# Mutating a minibinder against an acyl-CoA thioesterase

A phenylalanine lies toward one end of a strand in the target, an acyl-CoA thioesterase from a Bacteroidales bacterium. The starting 63-residue minibinder paired its second strand with this strand and laid its helix against the phenylalanine and a neighboring target helix.

Target: MTNPKPHEFFHSIPIQIRFNDIDKLEHVNNSVYQQFYDLGKVDYFDLVLGEHMDWNVEGLVIASISIEFLISIQLHDKIEVRSKVYEIGNKSLKMKQEIFNLTTGTVASTSKSVMVNYSNSQMKTLPIPDKWRERISAYEKDLSF

Starting binder: HRRRTRRIRIPINLKFKKGDRSVEVNLTARDLEEADEAVASFGKLYGDFEPPEVTVEVEEEEE

Modelled complex:
Amino acid sequence: MTNPKPHEFFHSIPIQIRFNDIDKLEHVNNSVYQQFYDLGKVDYFDLVLGEHMDWNVEGLVIASISIEFLISIQLHDKIEVRSKVYEIGNKSLKMKQEIFNLTTGTVASTSKSVMVNYSNSQMKTLPIPDKWRERISAYEKDLSF
Amino acid sequence: HRRRTRRIRIPINLKFKKGDRSVEVNLTARDLEEADEAVASFGKLYGDFEPPEVTVEVEEEEE
């Protein structure tokens, strides 16, 4: 493969920008970007896994987050968070996300995260359940896991 | 068509620990104000963790 295509996002959610999200009345406060990404994560897994996580049994927790701030977002911009799982390991998965500005047609921010399956009751990490792997694989149609 | 230009980028690494749990955060900010806001936000998010180890480097704009 000499020229891999960009990963295609199949999941997105619109984000309502609130007045309180604006710093100095001009730009979306960078402190809220991770909150937008978190909303994307919750919606993704609720939709794709078809069930809610119960961390007493098992659930995904953050092990790492990377965020790149590229272009400022204005109060009246229409934005969405796009989310994609691009790798599934034994006990972890990797998600890439972006905040896309529909008003300007640009990527305002990108993010990558590593999440680990963890059980509060067992106090340890667990393998990603086969049913979660199967559902994510079916959803991410342009990838093989 | 206009070439993309890169401005000053500020890579920031934060390492949070709480017992046997750890969280690593990597941010690439466009200026110091953005960097400060993002660091403060993650500090608040992980406020019940030990104070983070913080590493900051500034990349110069490419010509």

All structures and outcomes here, whether gains, losses or ties, are computational predictions, not measurements. Each design was made from and compared with the best so far, called the reference.

## 1. p.Glu37Ile/p.Ser41Asn

In the binder's helix, Glu37 sat near the like-charged target Asp23, while Ser41 touched target Ser31 and hydrogen-bonded to its backbone. The design scored above the starting binder and became the reference. Ile37 packed against Ser31, and Asn41 kept the serine's contacts. Relief of charge repulsion was a plausible reason, though neither mutation was tested alone.

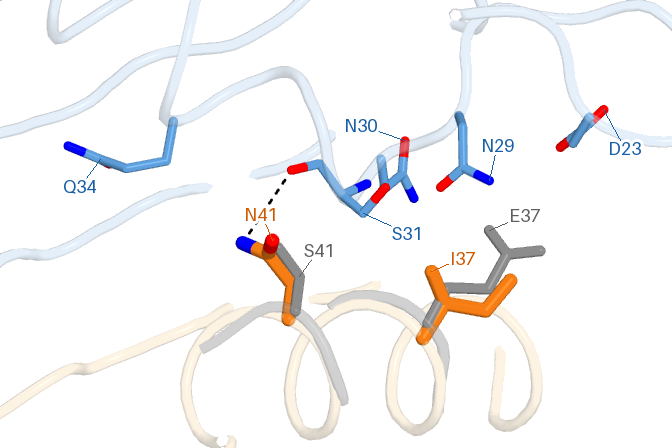
p.Glu37Ile/p.Ser41Asn near target Asp23 and Ser31, with old side chains gray, new ones orange and target residues blue. Here and below, any dashes link polar atoms that lie close in one sampled model; the text goes by what most predictions agree on, which may be fewer bonds.

## 2. p.Glu24Arg/p.Ala29Phe

On the binder's pairing strand, Glu24 made backbone hydrogen bonds to target Ala63 and Ile65, and Ala29 grazed target Phe69. The calculation disfavored this pair. Arg24 kept those bonds and touched target Ser64, while Phe29 met target Asn30 and Phe69. However, binder Arg30 and Glu34 lost their packing on Phe69, and Glu34 approached target Asp23, which may have outweighed the gains.

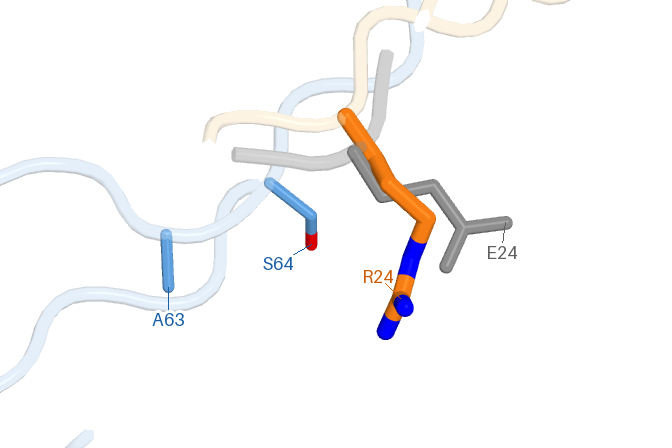
p.Glu24Arg beside target Ala63 and Ser64.

## 3. p.Arg3Met/p.Arg30Ile

Binder Arg3 had no lasting target contact, whereas Arg30, in the loop after the pairing strand, lay against target Phe69, Leu70 and Ile71 and hydrogen-bonded to Ser72. Together the mutations were expected to hurt, and the binder could not be placed reliably. Position 30 was the likelier cause, since isoleucine lacks arginine's reach and hydrogen-bonding groups.

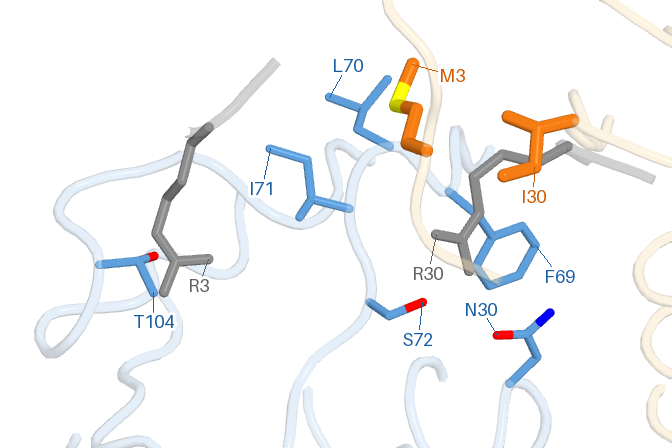
p.Arg3Met/p.Arg30Ile, with target Phe69, Leu70, Ile71 and Ser72.

## 4. p.Ala38Val

Ala38 in the binder's helix rested on target Phe69. With valine there, the design was predicted to bind more weakly. Val38 touched both Phe69 and target Asn30, so lost contacts did not explain the result. Valine's branching near the backbone suits helices poorly and may have crowded this spot.

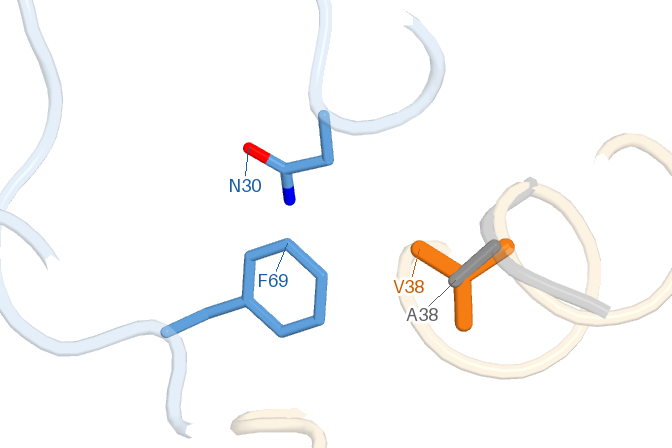
p.Ala38Val with target Asn30 and Phe69.

## 5. p.Phe42Ile

Binder Phe42 extended from the helix to target Gln34 and Ile67. This mutation was predicted to be harmful. Ile42 held no consistent contact with the target, suggesting that a shorter hydrophobic side chain could not span the gap the ring had filled.

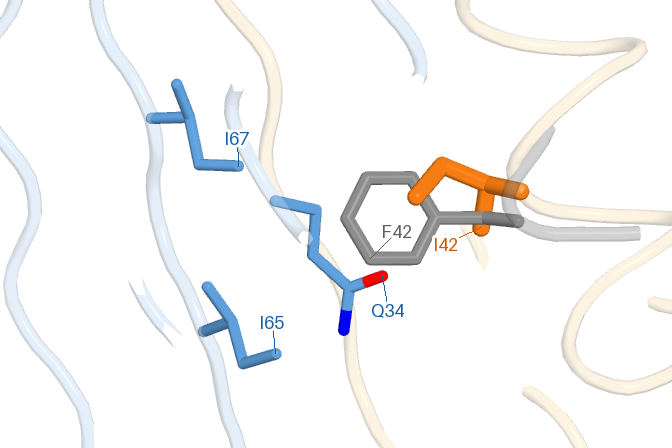
p.Phe42Ile near target Gln34, Ile65 and Ile67.

## 6. p.Val25Thr/p.Glu34Met

Val25 on the binder's strand brushed target Ile65, while Glu34 in its helix hydrogen-bonded to target Asn30 and packed against Asn30 and Phe69. The design scored far below the reference, and its docking was uncertain. Methionine could not be expected to replace that hydrogen bond, and threonine put a hydroxyl near a hydrophobic residue. Either might have been responsible.

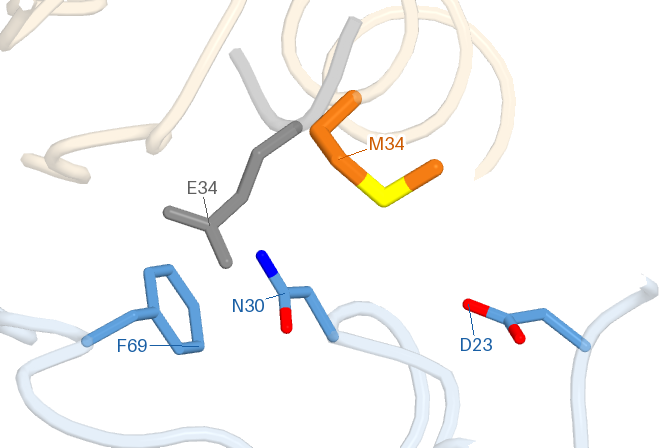
p.Glu34Met near target Asp23, Asn30 and Phe69.

## 7. p.Glu34Asp/p.Asn41Asp

Binder Glu34 hydrogen-bonded to target Asn30, and binder Asn41 to the backbone of target Ser31. The two aspartates were strongly disfavored by the calculation, which found no trustworthy arrangement for the complex. Asp34 may have been too short, and Asp41 lacked the amide that lets asparagine donate a hydrogen bond.

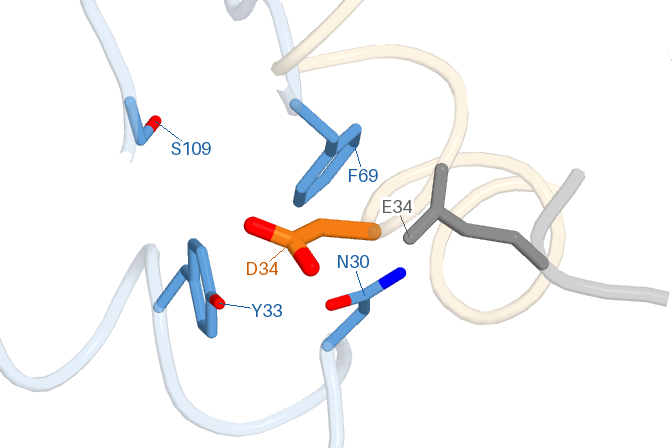
p.Glu34Asp, laid onto the earlier design's pose, near target Asn30 and Phe69.

## 8. p.Leu27Phe

Leu27 on the binder's pairing strand sat against target Ile67. Phenylalanine here was expected to hurt, and the binder's position became uncertain. The side chain remained hydrophobic, so the likely problem was fitting a larger, rigid ring where leucine had been.

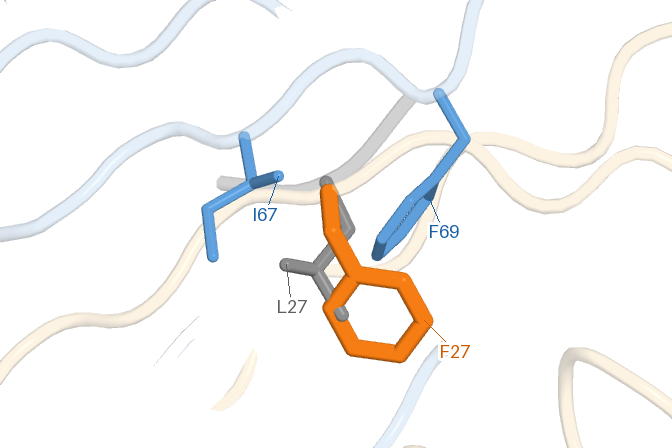
p.Leu27Phe beside target Ile67 and Phe69.

## 9. p.Glu24Met/p.Asn26Trp

Binder Glu24 and Asn26 paired through their backbones with target Ala63, Ile65 and Ile67, and Asn26 also touched Ser66. The result scored below the reference. The pairing survived and both new side chains reached target Ser64, so the contacts offered no clear explanation. Small polar serines may have offered little to large hydrophobic groups.

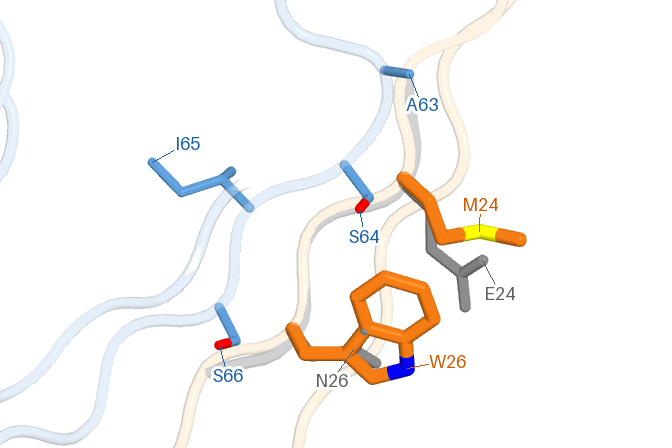
p.Glu24Met/p.Asn26Trp along target Ala63, Ser64, Ile65 and Ser66.

## 10. p.Arg7Lys

Arg7, on the binder's first strand, had no persistent contact with the target. The swap was predicted to be harmless but brought no gain, so the reference stayed. Lys7 preserved the positive charge and likewise stayed out of the interface.

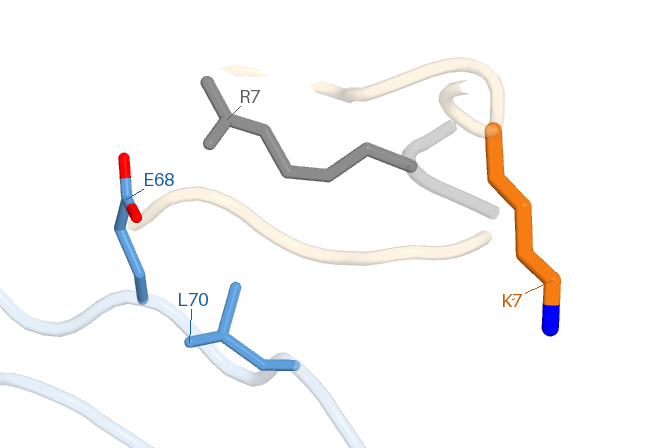
p.Arg7Lys with target Glu68 and Leu70.

## 11. p.Glu34Asn

Binder Glu34, which hydrogen-bonded to target Asn30 and lay against Phe69, was here changed alone. Weaker binding was predicted. Asn34 still touched Asn30 but lost both the hydrogen bond and the Phe69 contact. Together with designs 6 and 7, this suggested that the position needed glutamate's length as well as its hydrogen-bonding tip.

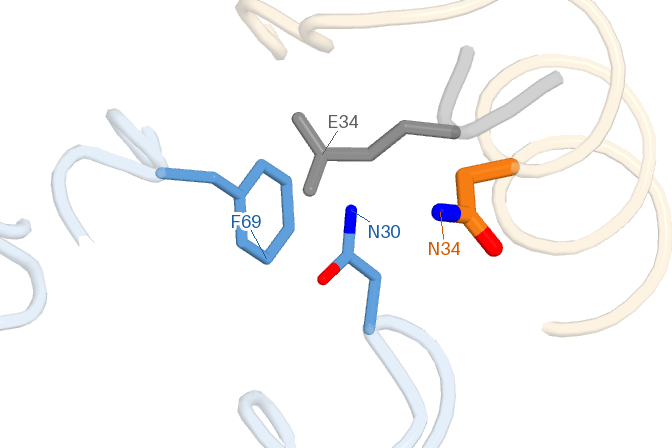
p.Glu34Asn near target Asn30 and Phe69.

## 12. p.Ala29Phe/p.Arg30Tyr

Binder Ala29 only skimmed target Phe69, while Arg30 lay along target Phe69 to Ile71 and hydrogen-bonded to Ser72. This design was predicted to bind more tightly and became the reference. Phe29 packed against target Asn30 and Phe69, and Tyr30 lay against target Glu68 and hydrogen-bonded to it. Binder Phe42 traded target Ile67 for Asn30, Ser31 and Phe69, while binder Glu34 lost packing.

An aromatic cluster around Phe69 may have driven the gain. Yet Phe29 had also appeared in the disfavored design 2, so it could not be credited alone.

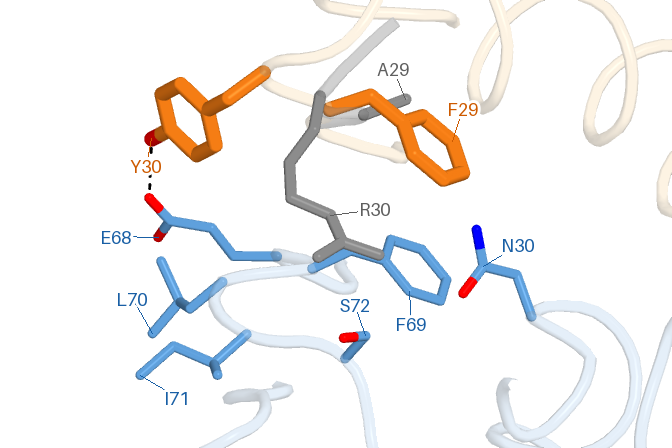
p.Ala29Phe/p.Arg30Tyr around target Asn30, Glu68 and Phe69.

## 13. p.Val23Tyr

Val23, early in the binder's pairing strand, made only glancing contact with target Ile62 and Ala63. The calculation strongly disfavored tyrosine here. Tyr23 packed on Ile62 and binder Tyr46 gained a hydrogen bond to target Gln34, but binder Phe42 lost target Asn30 and binder Leu45 lost Gln34. The bulky ring may have shifted the helix.

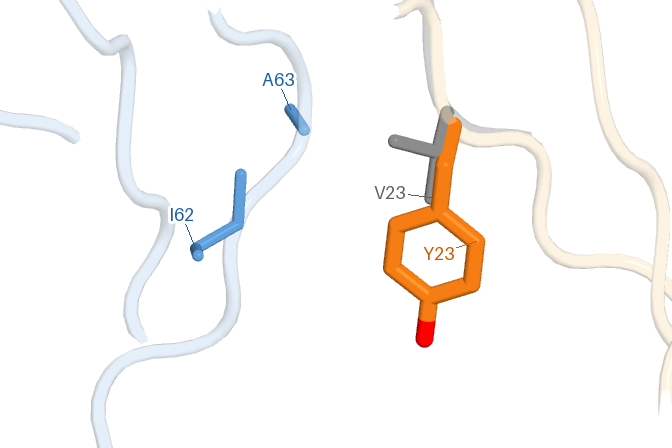
p.Val23Tyr beside target Ile62 and Ala63.

## 14. p.Glu24Leu/p.Leu45Met

Binder Glu24 paired with the backbone of target Ala63 and Ile65, and Leu45, late in the binder's helix, touched target Gln34. The design scored level with the reference and was not kept. Both replacements preserved these contacts, and Leu24 added target Ser64. Position 24 probably contributed mainly through its backbone.

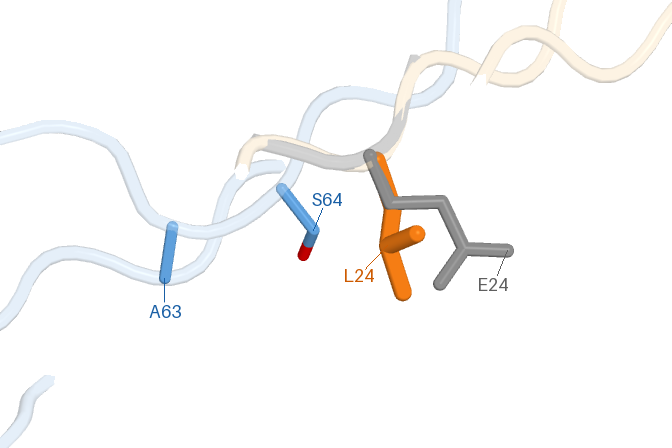
p.Glu24Leu beside target Ala63 and Ser64.

## 15. p.Ser22Lys

Ser22, near the start of the binder's pairing strand, had only marginal contact with target Ile62 and Ala63. Lysine was predicted to be very helpful, and this design became the reference. Lys22 itself hardly met the target, so its own contacts did not explain the gain. Elsewhere, binder Asn41 hydrogen-bonded to target Asn30, Phe42 regained target Ile67, and Leu45 reached target Ser31, hinting at an indirect reseating of the helix.

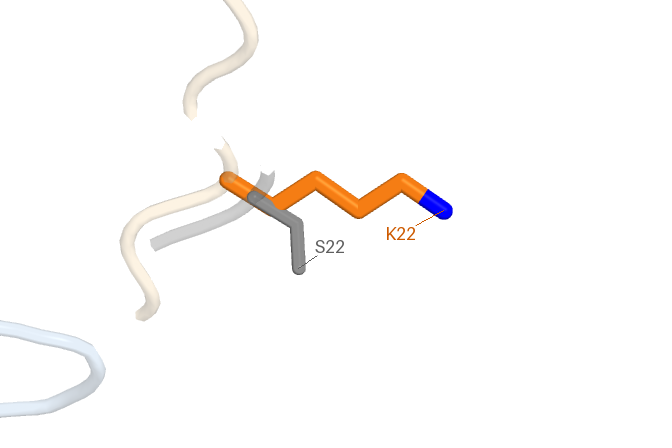
p.Ser22Lys, with no target residue close enough to be drawn.

## 16. p.Val25Lys/p.Leu27His

Binder Val25 packed on target Ile65, and binder Leu27 on target Ile67 and Phe69. The pair was expected to hurt greatly, and no dependable binding position emerged. Placing charged or polar groups against this hydrophobic stretch was probably costly, though the two effects could not be separated.

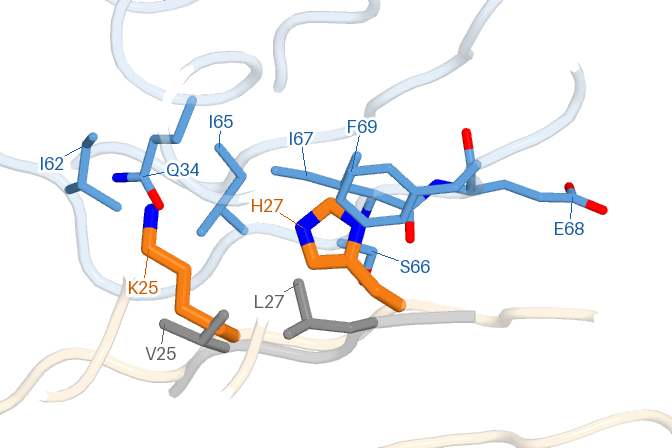
p.Val25Lys/p.Leu27His, laid onto the earlier design's pose, facing target Ile65, Ile67 and Phe69.

## 17. p.Phe42Gln

Binder Phe42 now touched target Asn30, Ser31, Ile67 and Phe69. With glutamine, predicted binding was much weaker. Gln42 hydrogen-bonded to target Gln34 but gave up the ring's packing, and binder Tyr30 and Leu45 also lost contacts. As in design 5, the aromatic ring seemed hard to replace.

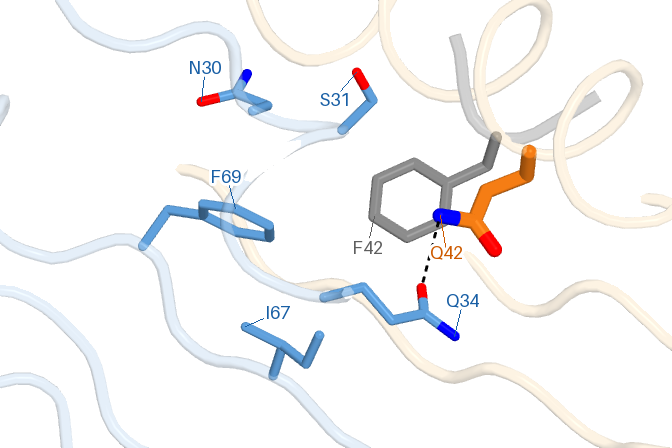
p.Phe42Gln among target Asn30, Ser31, Gln34, Ile67 and Phe69.

## What the predictions favored

Design 15 was the best overall, scoring far above the start with a confidently modelled interface. It carried p.Ser22Lys/p.Ala29Phe/p.Arg30Tyr/p.Glu37Ile/p.Ser41Asn.

Final binder: HRRRTRRIRIPINLKFKKGDRKVEVNLTFYDLEEADIAVANFGKLYGDFEPPEVTVEVEEEEE

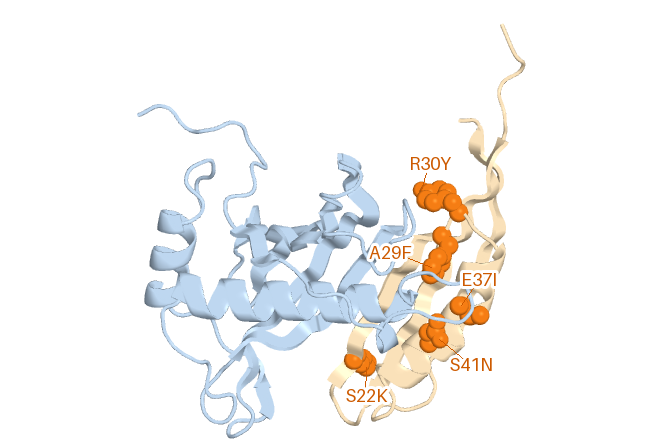
The final complex, with the target pale blue, the binder pale orange and side chains that differ from the start as orange spheres.

The predictions favored a strand whose backbone at binder positions 24, 26 and 28 paired with target Ala63, Ile65, Ile67 and Phe69. Hydrophobic binder Val25 and Leu27 covered the two isoleucines, and binder Phe29 and Phe42 packed around Phe69. Beside them, binder Tyr30 offered a hydrogen bond to target Glu68.

On the binder's helix, the favored pattern was glutamate at 34 and asparagine at 41 to hydrogen-bond with target Asn30, uncharged isoleucine at 37 against target Leu25, and leucine or methionine at 45 against target Gln34. Lysine at binder position 22 was strongly favored, for reasons that remained unclear.

The calculations argued against extra bulk at binder positions 23, 27 and 38, a shorter side chain at 34, and loss of the ring at 42. Polar residues at 25 and 27 also appeared best avoided, though they were tested only in combination with other changes.